The target was a bacterial stress protein with the sequence: MAMQLSKGERFNISQEAPGIKKMAIALGWQVTEAGQSYEIDVSAFMLGADGKIPNDQYFIFYNNLQSFDSSVLQTIPEKNNPNQENKTIYGIILQRVNPEIEEITFVVTIHEADKINANFSNIKNAFIKISDLDTKSELVRYELKENFSRETAVEFGRLYRKNGEWRFQAVGAGYQAGLQSFVDKYCS

The starting design was a 63-residue minibinder: MRLFREYKNEEEMKERIKNSQKQFFQLLGEPDITDEEIEELVDLYLEIVKKKNERYLEEWLKQ

Structure prediction before any mutation:
């Protein structure tokens, strides 16, 4: 009985799933025929109070599949397959998340989008969902309904803590940007 | 921060990734995956990563 969120809405994970210890966060999408050549980068940035990663091992992406505190792990990236749903899954062990981390934001970017004239119009049925790994229950889902006709990157959602409780916000913010732009924003 | 990494010790990189993926499959409740299956996944991953690193390195060198 998963909660469906609209853009901007928040969900209190700790209240809705008391005692949750481990979660899976899946980002999924399909591509059109024109988009099958796209290289999709899925990234997670674990941010402290200053809105920055504490060090480069709190940036989880194709070249770093595990966070410094061993709280967040990512599946090995795969090439897009237009005949199926494509996914990247993060596993999170909540009690391992370093106390200085206040937020984990999830971003999807198209590699070299400007060179191949790529954008999110060729990415469809995109979503981010959170499940309890112990019960296997889906807790909350946000499906991207916006028309991202010129955008080359989308910040899907953010996991954050407030008053000792974990919460999720559907973000759905589109950008004409690449992965380096988010690195410049969060890693400097 | 650079989006690519130099492969100065590929064996160490491969072992780190193998250990991370073993932990992840245990987290997912799939402990039956064999070391040989993980090795195959990691080998495929290394091909992908090397190609991406080369492309990001090329972009950086043009600046």
């Amino acid at each position: 009985m998963a909660m469906q969120l609209s853009k901007g809405e928040r969900f209190n994970i700790s209240q809705e799933a008391p005692g949750i210890k481990k979660m899976a966060i899946a980002l999924g999408w399909q591509v059109t025929e024109a988009g099958q050549s796209y290289e999709i980068d899925v990234s997670a940035f674990m941010l402290g109070a200053d809105g920055k990663i504490p060090n480069d091992q709190y940036f989880i992406f194709y070249n770093n599949l595990q966070s410094f505190d061993s709280s967040v792990l990512q599946t090995i990236p795969e090439k897009n397959n237009p005949n199926q749903e494509n996914k990247t899954i993060y596993g999170i062990i909540l009690q391992r998340v370093n106390p200085e981390i206040e937020e984990i934001t999830f971003v999807v970017t198209i590699h070299e989008a400007d060179k191949i004239n790529a954008n999110f119009s060729n990415i469809k049925n995109a979503f981010i969902k959170i499940s309890d790994l112990d019960t296997k229950s889906e807790l909350v889902r946000y499906e991207l309904k916006e028309n991202f006709s010129r955008e080359t990157a989308v910040e899907f959602g953010r996991l954050y803590r407030k008053n000792g409780e974990w919460r999720f916000q559907a973000v759905g913010a589109g950008y004409q940007a690449g992965l380096q732009s988010f690195v410049d924003k969060y890693c400097s | 921060m650079r989006l690519f990494r130099e492969y100065k010790n590929e064996e160490e990189m491969k072992e780190r990734i193998k250990n991370s993926q073993k932990q992840f499959f245990q987290l997912l409740g799939e402990p039956d995956i064999t070391d040989e299956e993980i090795e195959e996944l990691v080998d495929l991953y290394l091909e992908i990563v090397k190609k991406k690193n080369e492309r990001y390195l090329e972009e950086w060198l043009k600046q």

The site spanned target strands, loops and helices. The binder's N-terminal loop lay against target Phe59, Leu179 and Val183, its first helix covered a strand surface including Leu73, Ile89 and Ile93, and its second helix ran past Tyr62 toward the acidic Glu39, Asp41 and Glu112. All structures and binding outcomes described here were computed, not measured.

In step 1, the S20R, F24H, L27T variant was predicted to bind worse than the starting design. On the binder's first helix, Ser20 had hydrogen-bonded to target Gln66, Phe24 had rested on target Leu73 and Ile89, and Leu27 on target Ile93 and Leu133. The variant could not be placed reliably. Polar side chains probably suited this hydrophobic surface poorly, although no single mutation could be blamed.

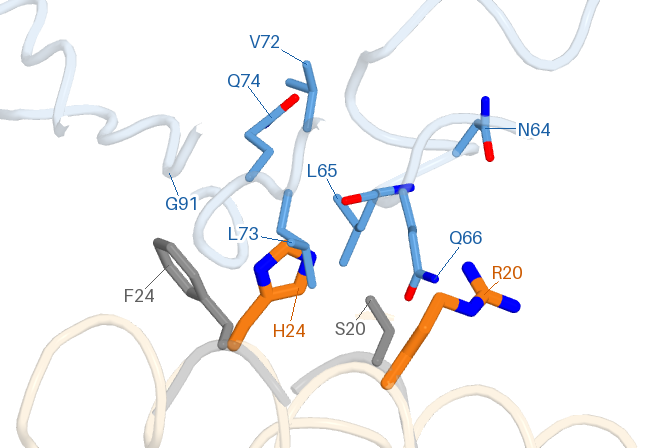
S20R and F24H overlaid on the earlier pose near target Gln66, Leu73 and Gln74, with old side chains gray, new ones orange and target residues blue. Each close-up shows one of several predicted models, with close polar atoms joined by dashes; the description keeps to bonds found in a majority of the models.

In step 2, there was reason to expect weaker binding from S20A, Y56M and E59S. Alanine and methionine removed the hydroxyls through which binder Ser20 had bonded to target Gln66, and binder Tyr56 to target Asp41 and His111. Serine relieved a like-charge approach to target Glu112, but any benefit was hidden in a variant whose position was uncertain.

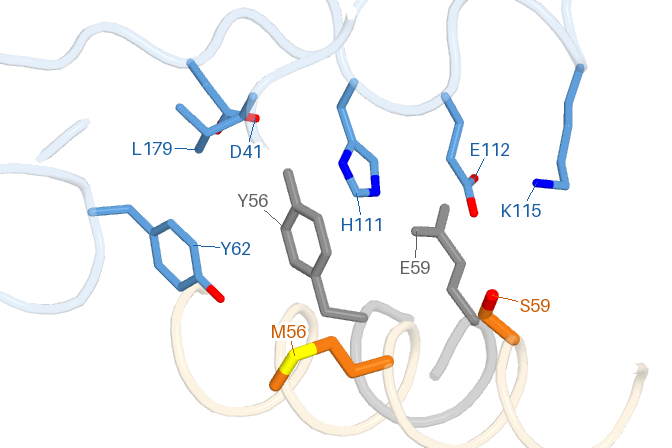
Y56M and E59S overlaid on the earlier pose near target Asp41, Tyr62, His111 and Glu112.

For V49N with R55K, in step 3, the predicted change in binding was a decrease. On the second helix, Val49 had touched target Tyr62, and Arg55 had formed salt bridges with target Glu39 and Glu112. The pair made a nonpolar contact polar and shortened a basic side chain. No dependable pose emerged to separate these effects.

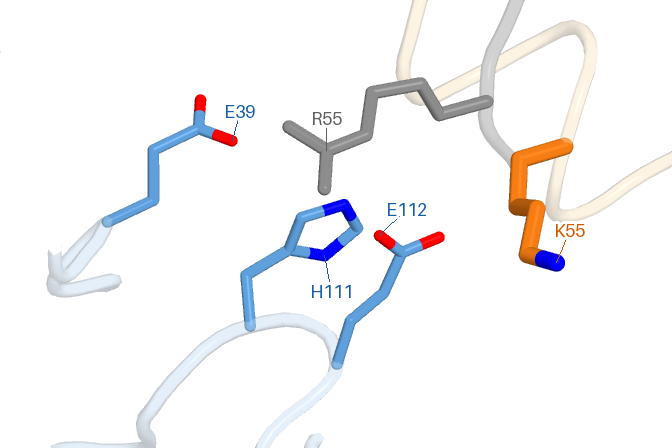
R55K beside target Glu39, His111 and Glu112.

With K52M, in step 4, predicted binding went down. Binder Lys52 had lain against target Tyr62 while pairing with target Asp41, and the mutant had no well-defined placement. Methionine is similar in length but uncharged, which suggested that the positive charge mattered here.

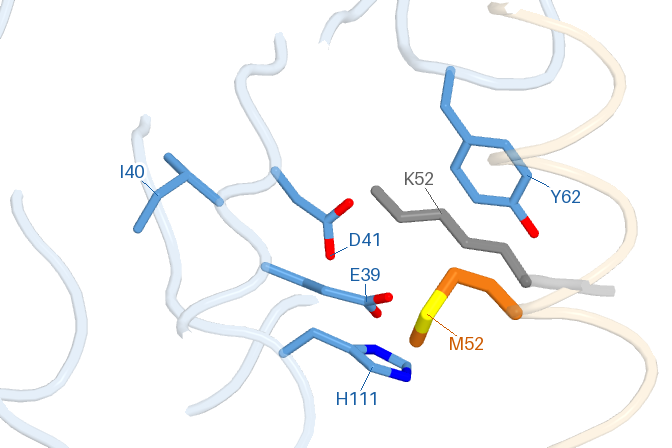
K52M overlaid on the earlier pose near target Glu39, Asp41 and Tyr62.

In step 5, L3F with Q21F seemed to diminish predicted affinity. Leu3, in the binder's N-terminal loop, had nestled among target Phe59, Leu179 and Val183, while Gln21 on the first helix had hydrogen-bonded to the backbone of target Gln74. Phenylalanine added bulk at both positions and could not make the glutamine's bond. Either might have mattered, as the modelled complex was unreliable.

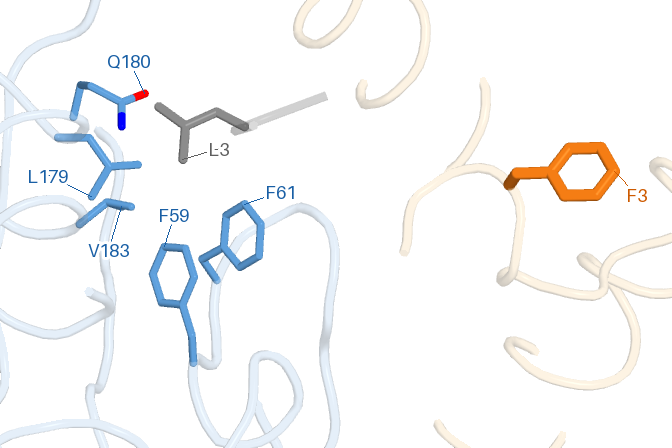
L3F overlaid on the earlier pose near target Phe59, Leu179 and Val183.

Were the binder to take on R5Y, I17T and Y45F, as in step 6, the expected result would be a loss of binding. Binder Arg5 had touched target Asn63, and binder Ile17 had only grazed target Leu65. Binder Tyr45 had contacted target Tyr62, Leu65, Ile76 and Pro77 and hydrogen-bonded to the Tyr62 backbone. Loss of its hydroxyl was one plausible cause, though the pose was too uncertain to tell.

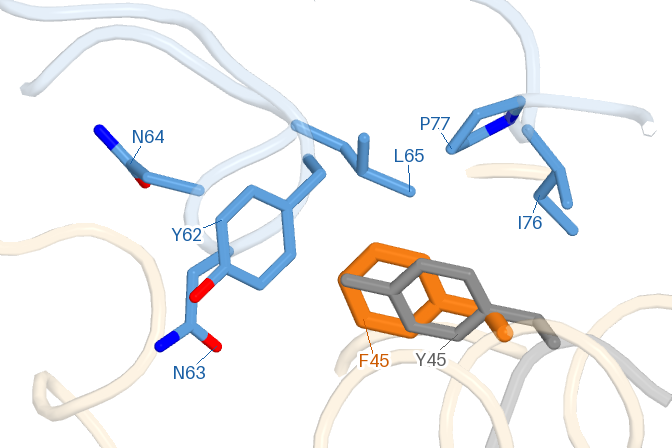
Y45F overlaid on the earlier pose near target Tyr62, Leu65, Ile76 and Pro77.

The Y56A variant of step 7 showed no clear gain or loss in predicted binding and was not kept. Alanine gave up the tyrosine's contacts with target Asp41, Tyr62 and His111. Binder Val49 and Asn53 also lost interactions with target Tyr62, while binder Gln21 gained a hydrogen bond to the target Ile76 backbone. Despite its contacts, the tyrosine appeared dispensable.

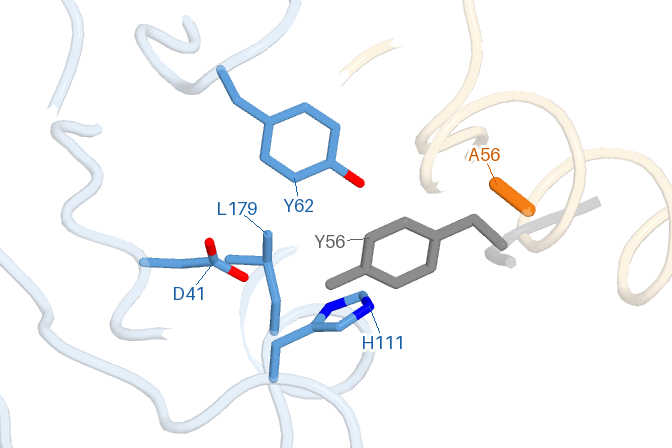
Y56A beside target Asp41, Tyr62 and His111.

Step 8 gave reason to expect that L41M made binding much stronger. Leu41, on the binder's second helix, had hardly reached target Ile76, whereas the longer, more flexible methionine settled against it. Binder Gln21 gained a bond to the Ile76 backbone and binder Leu28 met target Leu133, although hydrogen bonds from binder Met1, Ser20 and Tyr56 were lost. Closer hydrophobic packing probably drove the gain, and this became the best design so far.

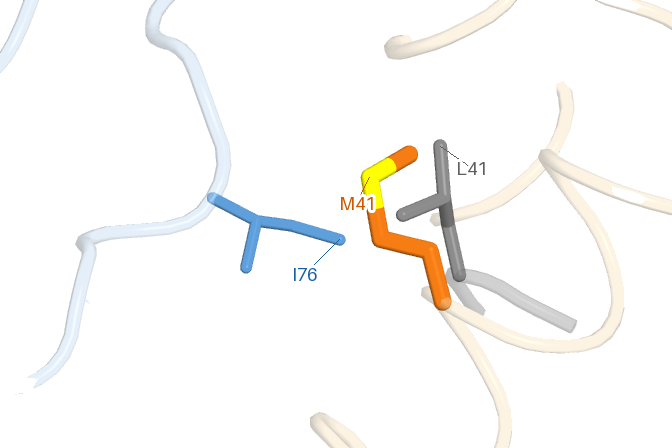
L41M beside target Ile76.

For Q23F, in step 9, the predicted change in binding was negligible. On the first helix, Gln23 had skirted target Gln66, Leu73 and Arg96, and phenylalanine made firmer contact with target Leu73 and Ile93. However, binder Gln21 lost its bond to target Ile76, and binder Leu28 left target Leu133. The changes may have cancelled, and Gln23 was retained.

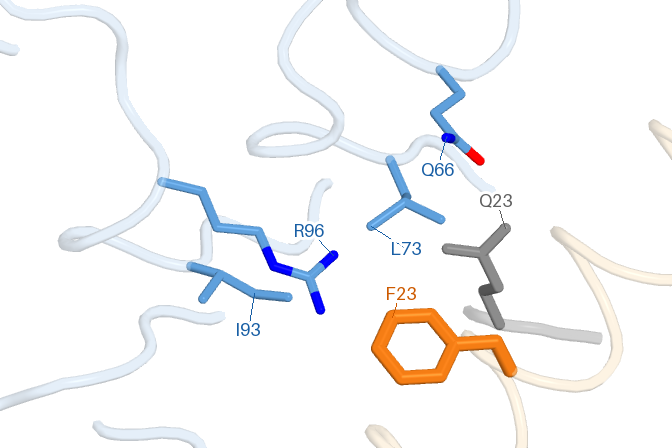
Q23F beside target Gln66, Leu73, Ile93 and Arg96.

With M1L, K52Y and R55V, in step 10, predicted binding fell sharply, and no trustworthy pose remained. Binder Met1 had lain on target Phe59, Val183 and Cys187. Binder Lys52 had paired with target Glu39 and Asp41, and binder Arg55 with Glu39. Removing both positive charges from this acidic patch was a likely cause, although M1L could have contributed.

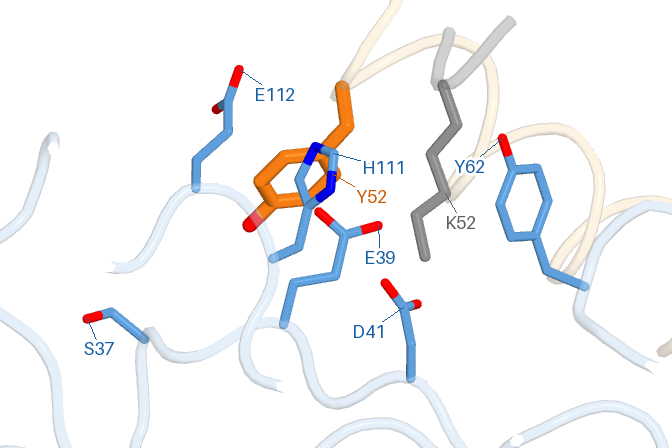
K52Y overlaid on the earlier pose near target Glu39, Asp41, Tyr62 and His111.

In step 11, M1K, L3P and R55E seemed to diminish predicted affinity greatly. Lysine put a charge where binder Met1 had met a largely nonpolar patch, proline replaced the leucine beside it, and glutamate put a negative charge where binder Arg55 had paired with target Glu39. The variant could not be positioned with confidence, leaving each mutation's share unresolved.

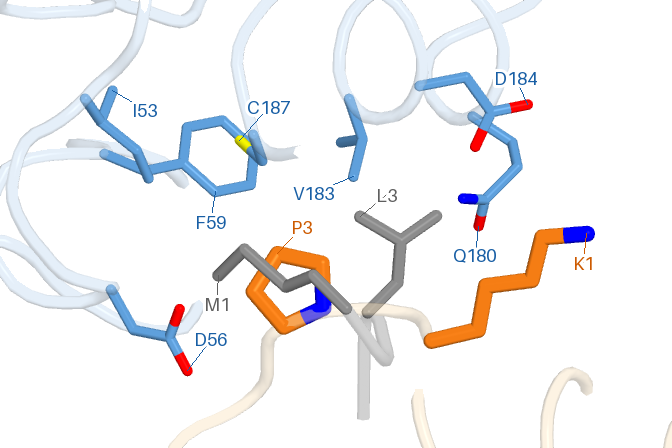
L3P and M1K overlaid on the earlier pose near target Asp56, Phe59, Val183 and Cys187.

Were the binder to take on R55K alone, as in step 12, the modelled result would be a loss of binding. Lysine kept the salt bridge to target Glu39 and added one to Glu112, but it only touched target His111, to which arginine had hydrogen-bonded. Binder Tyr45 also lost contact with target Leu65. Charge alone appeared insufficient, perhaps because arginine's guanidinium group offers more reach and more ways to hydrogen-bond.

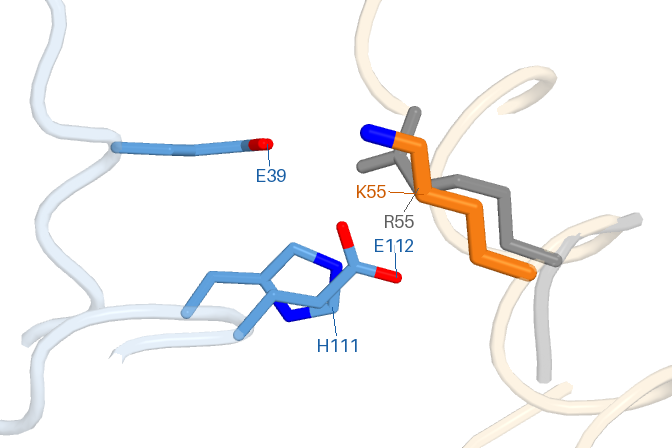
R55K beside target Glu39, His111 and Glu112.

The R16Q, I17M, L28M variant of step 13 was predicted to bind better and became the best design so far. On the first helix, Gln16 lost arginine's faint contact with target Gln57, and Met17 remained marginal near target Leu65. Met28 kept leucine's contact with target Leu133 and extended to Ile89, while binder Phe24 left target Tyr90. The wider hydrophobic coverage was a plausible explanation, but L28M was not tested alone.

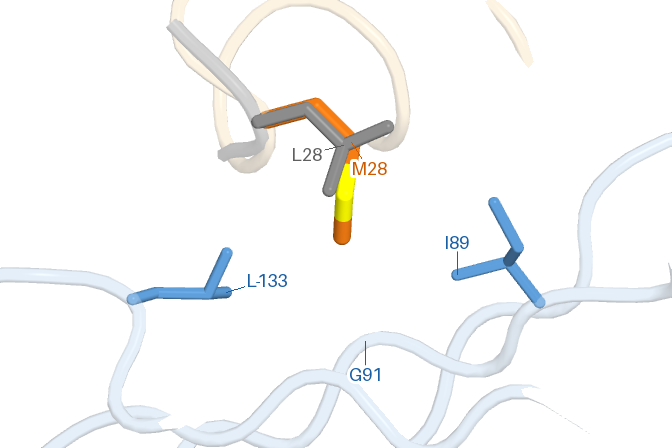
L28M beside target Ile89, Gly91 and Leu133.

In step 14, there was reason to expect far weaker binding from M28Q with V49F. Glutamine placed a polar amide where binder Met28 had met target Ile89 and Leu133, and phenylalanine put a large ring where binder Val49 had fitted against target Tyr62. Lost hydrophobic contact or crowding could have been responsible, but there was no credible pose to distinguish them.

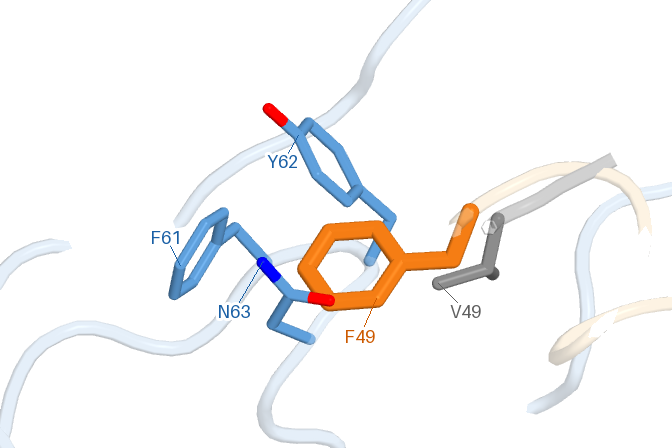
V49F overlaid on the earlier pose near target Phe61, Tyr62 and Asn63.

For L3P alone, in step 15, the predicted change in binding was an increase, and the mutation was carried forward. Proline made no persistent contact, giving up leucine's packing and its backbone bonds to target Tyr62 and Asn63. The loop rearranged so that binder Met1 reached target Leu179, and binder Arg2 and Phe4 met target Asp56, the arginine through a salt bridge. Proline's restricted backbone may have favored this arrangement. The loss in step 11 therefore probably came from the other mutations, although the background differed.

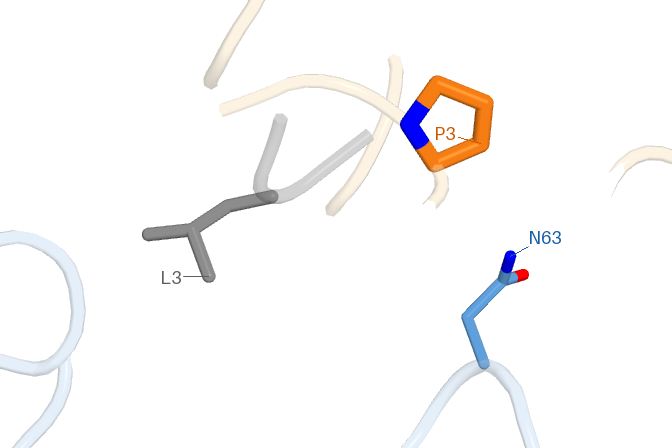
L3P near target Asn63, with the old binder overlaid on the new pose.

With R2L and K51R, in step 16, predicted binding went up, and both were kept. Binder Leu2 exchanged the salt bridge to target Asp56 for packing on target Leu179, Gln180 and Val183 and a backbone bond to Gln180. Binder Pro3 now lay on target Phe59 and Val183, which binder Met1 had vacated. On the second helix, Arg51 paired with target Glu39, where lysine had made no lasting contact. Either mutation could have supplied the gain.

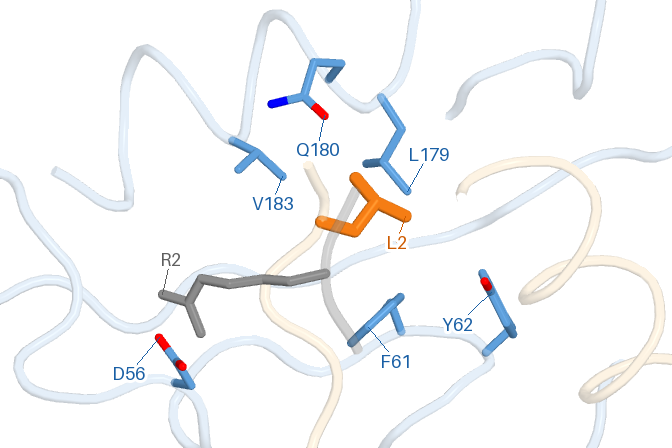
R2L beside target Asp56, Leu179, Gln180 and Val183.

In step 17, Y7K with R55V seemed to diminish predicted affinity severely. Tyr7, in the binder's loop, had hydrogen-bonded to the backbone of target Asn63, and binder Arg55 had paired with target Glu112 despite lying near target Lys115. Valine could not keep that salt bridge, and lysine may not have reproduced the tyrosine's bond. The pose was unreliable, so neither cause was established.

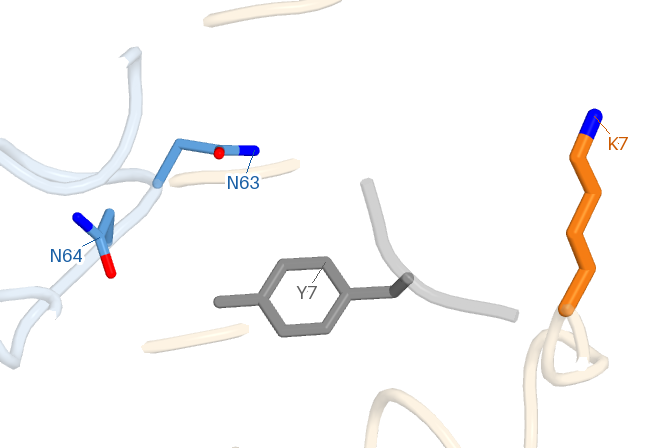
Y7K overlaid on the earlier pose near target Asn63 and Asn64.

The best design overall came from step 16 and carried R2L, L3P, R16Q, I17M, L28M, L41M and K51R. It had a confidently modelled interface and was predicted to bind far better than the starting design.

Its sequence was: MLPFREYKNEEEMKEQMKNSQKQFFQLMGEPDITDEEIEEMVDLYLEIVKRKNERYLEEWLKQ

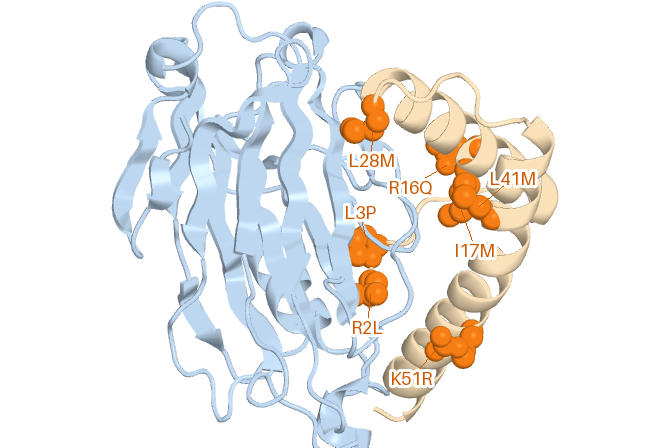
The final complex, with the target pale blue, the binder pale orange and side chains that differ from the start shown as orange spheres.

Overall, the predictions favored hydrophobic contact across several target patches. The clearest single gain came from binder Met41 against target Ile76. Binder Phe24, Leu27 and Met28 covered the strand surface around target Leu73, Ile89, Ile93 and Leu133, while binder Leu2 and Pro3 occupied the patch around target Phe59, Leu179 and Val183. Target Tyr62 was flanked by binder Tyr45, the compact Val49 and the hydrogen-bonding Asn53, and binder Tyr7, Gln21 and Tyr45 bonded to the target backbone.

Facing target Glu39, Asp41 and Glu112, the predictions favored long basic side chains: binder Arg51, Lys52 and Arg55, with arginine preferred to lysine at position 55. They disfavored removing the charge at 52 and, on evidence from combined mutations only, neutral or acidic residues at 55, polar residues at 24, 27 and 28, and polar or bulky ones at 49. Aromatic side chains at binder positions 23 and 56 made contacts but brought no clear predicted benefit.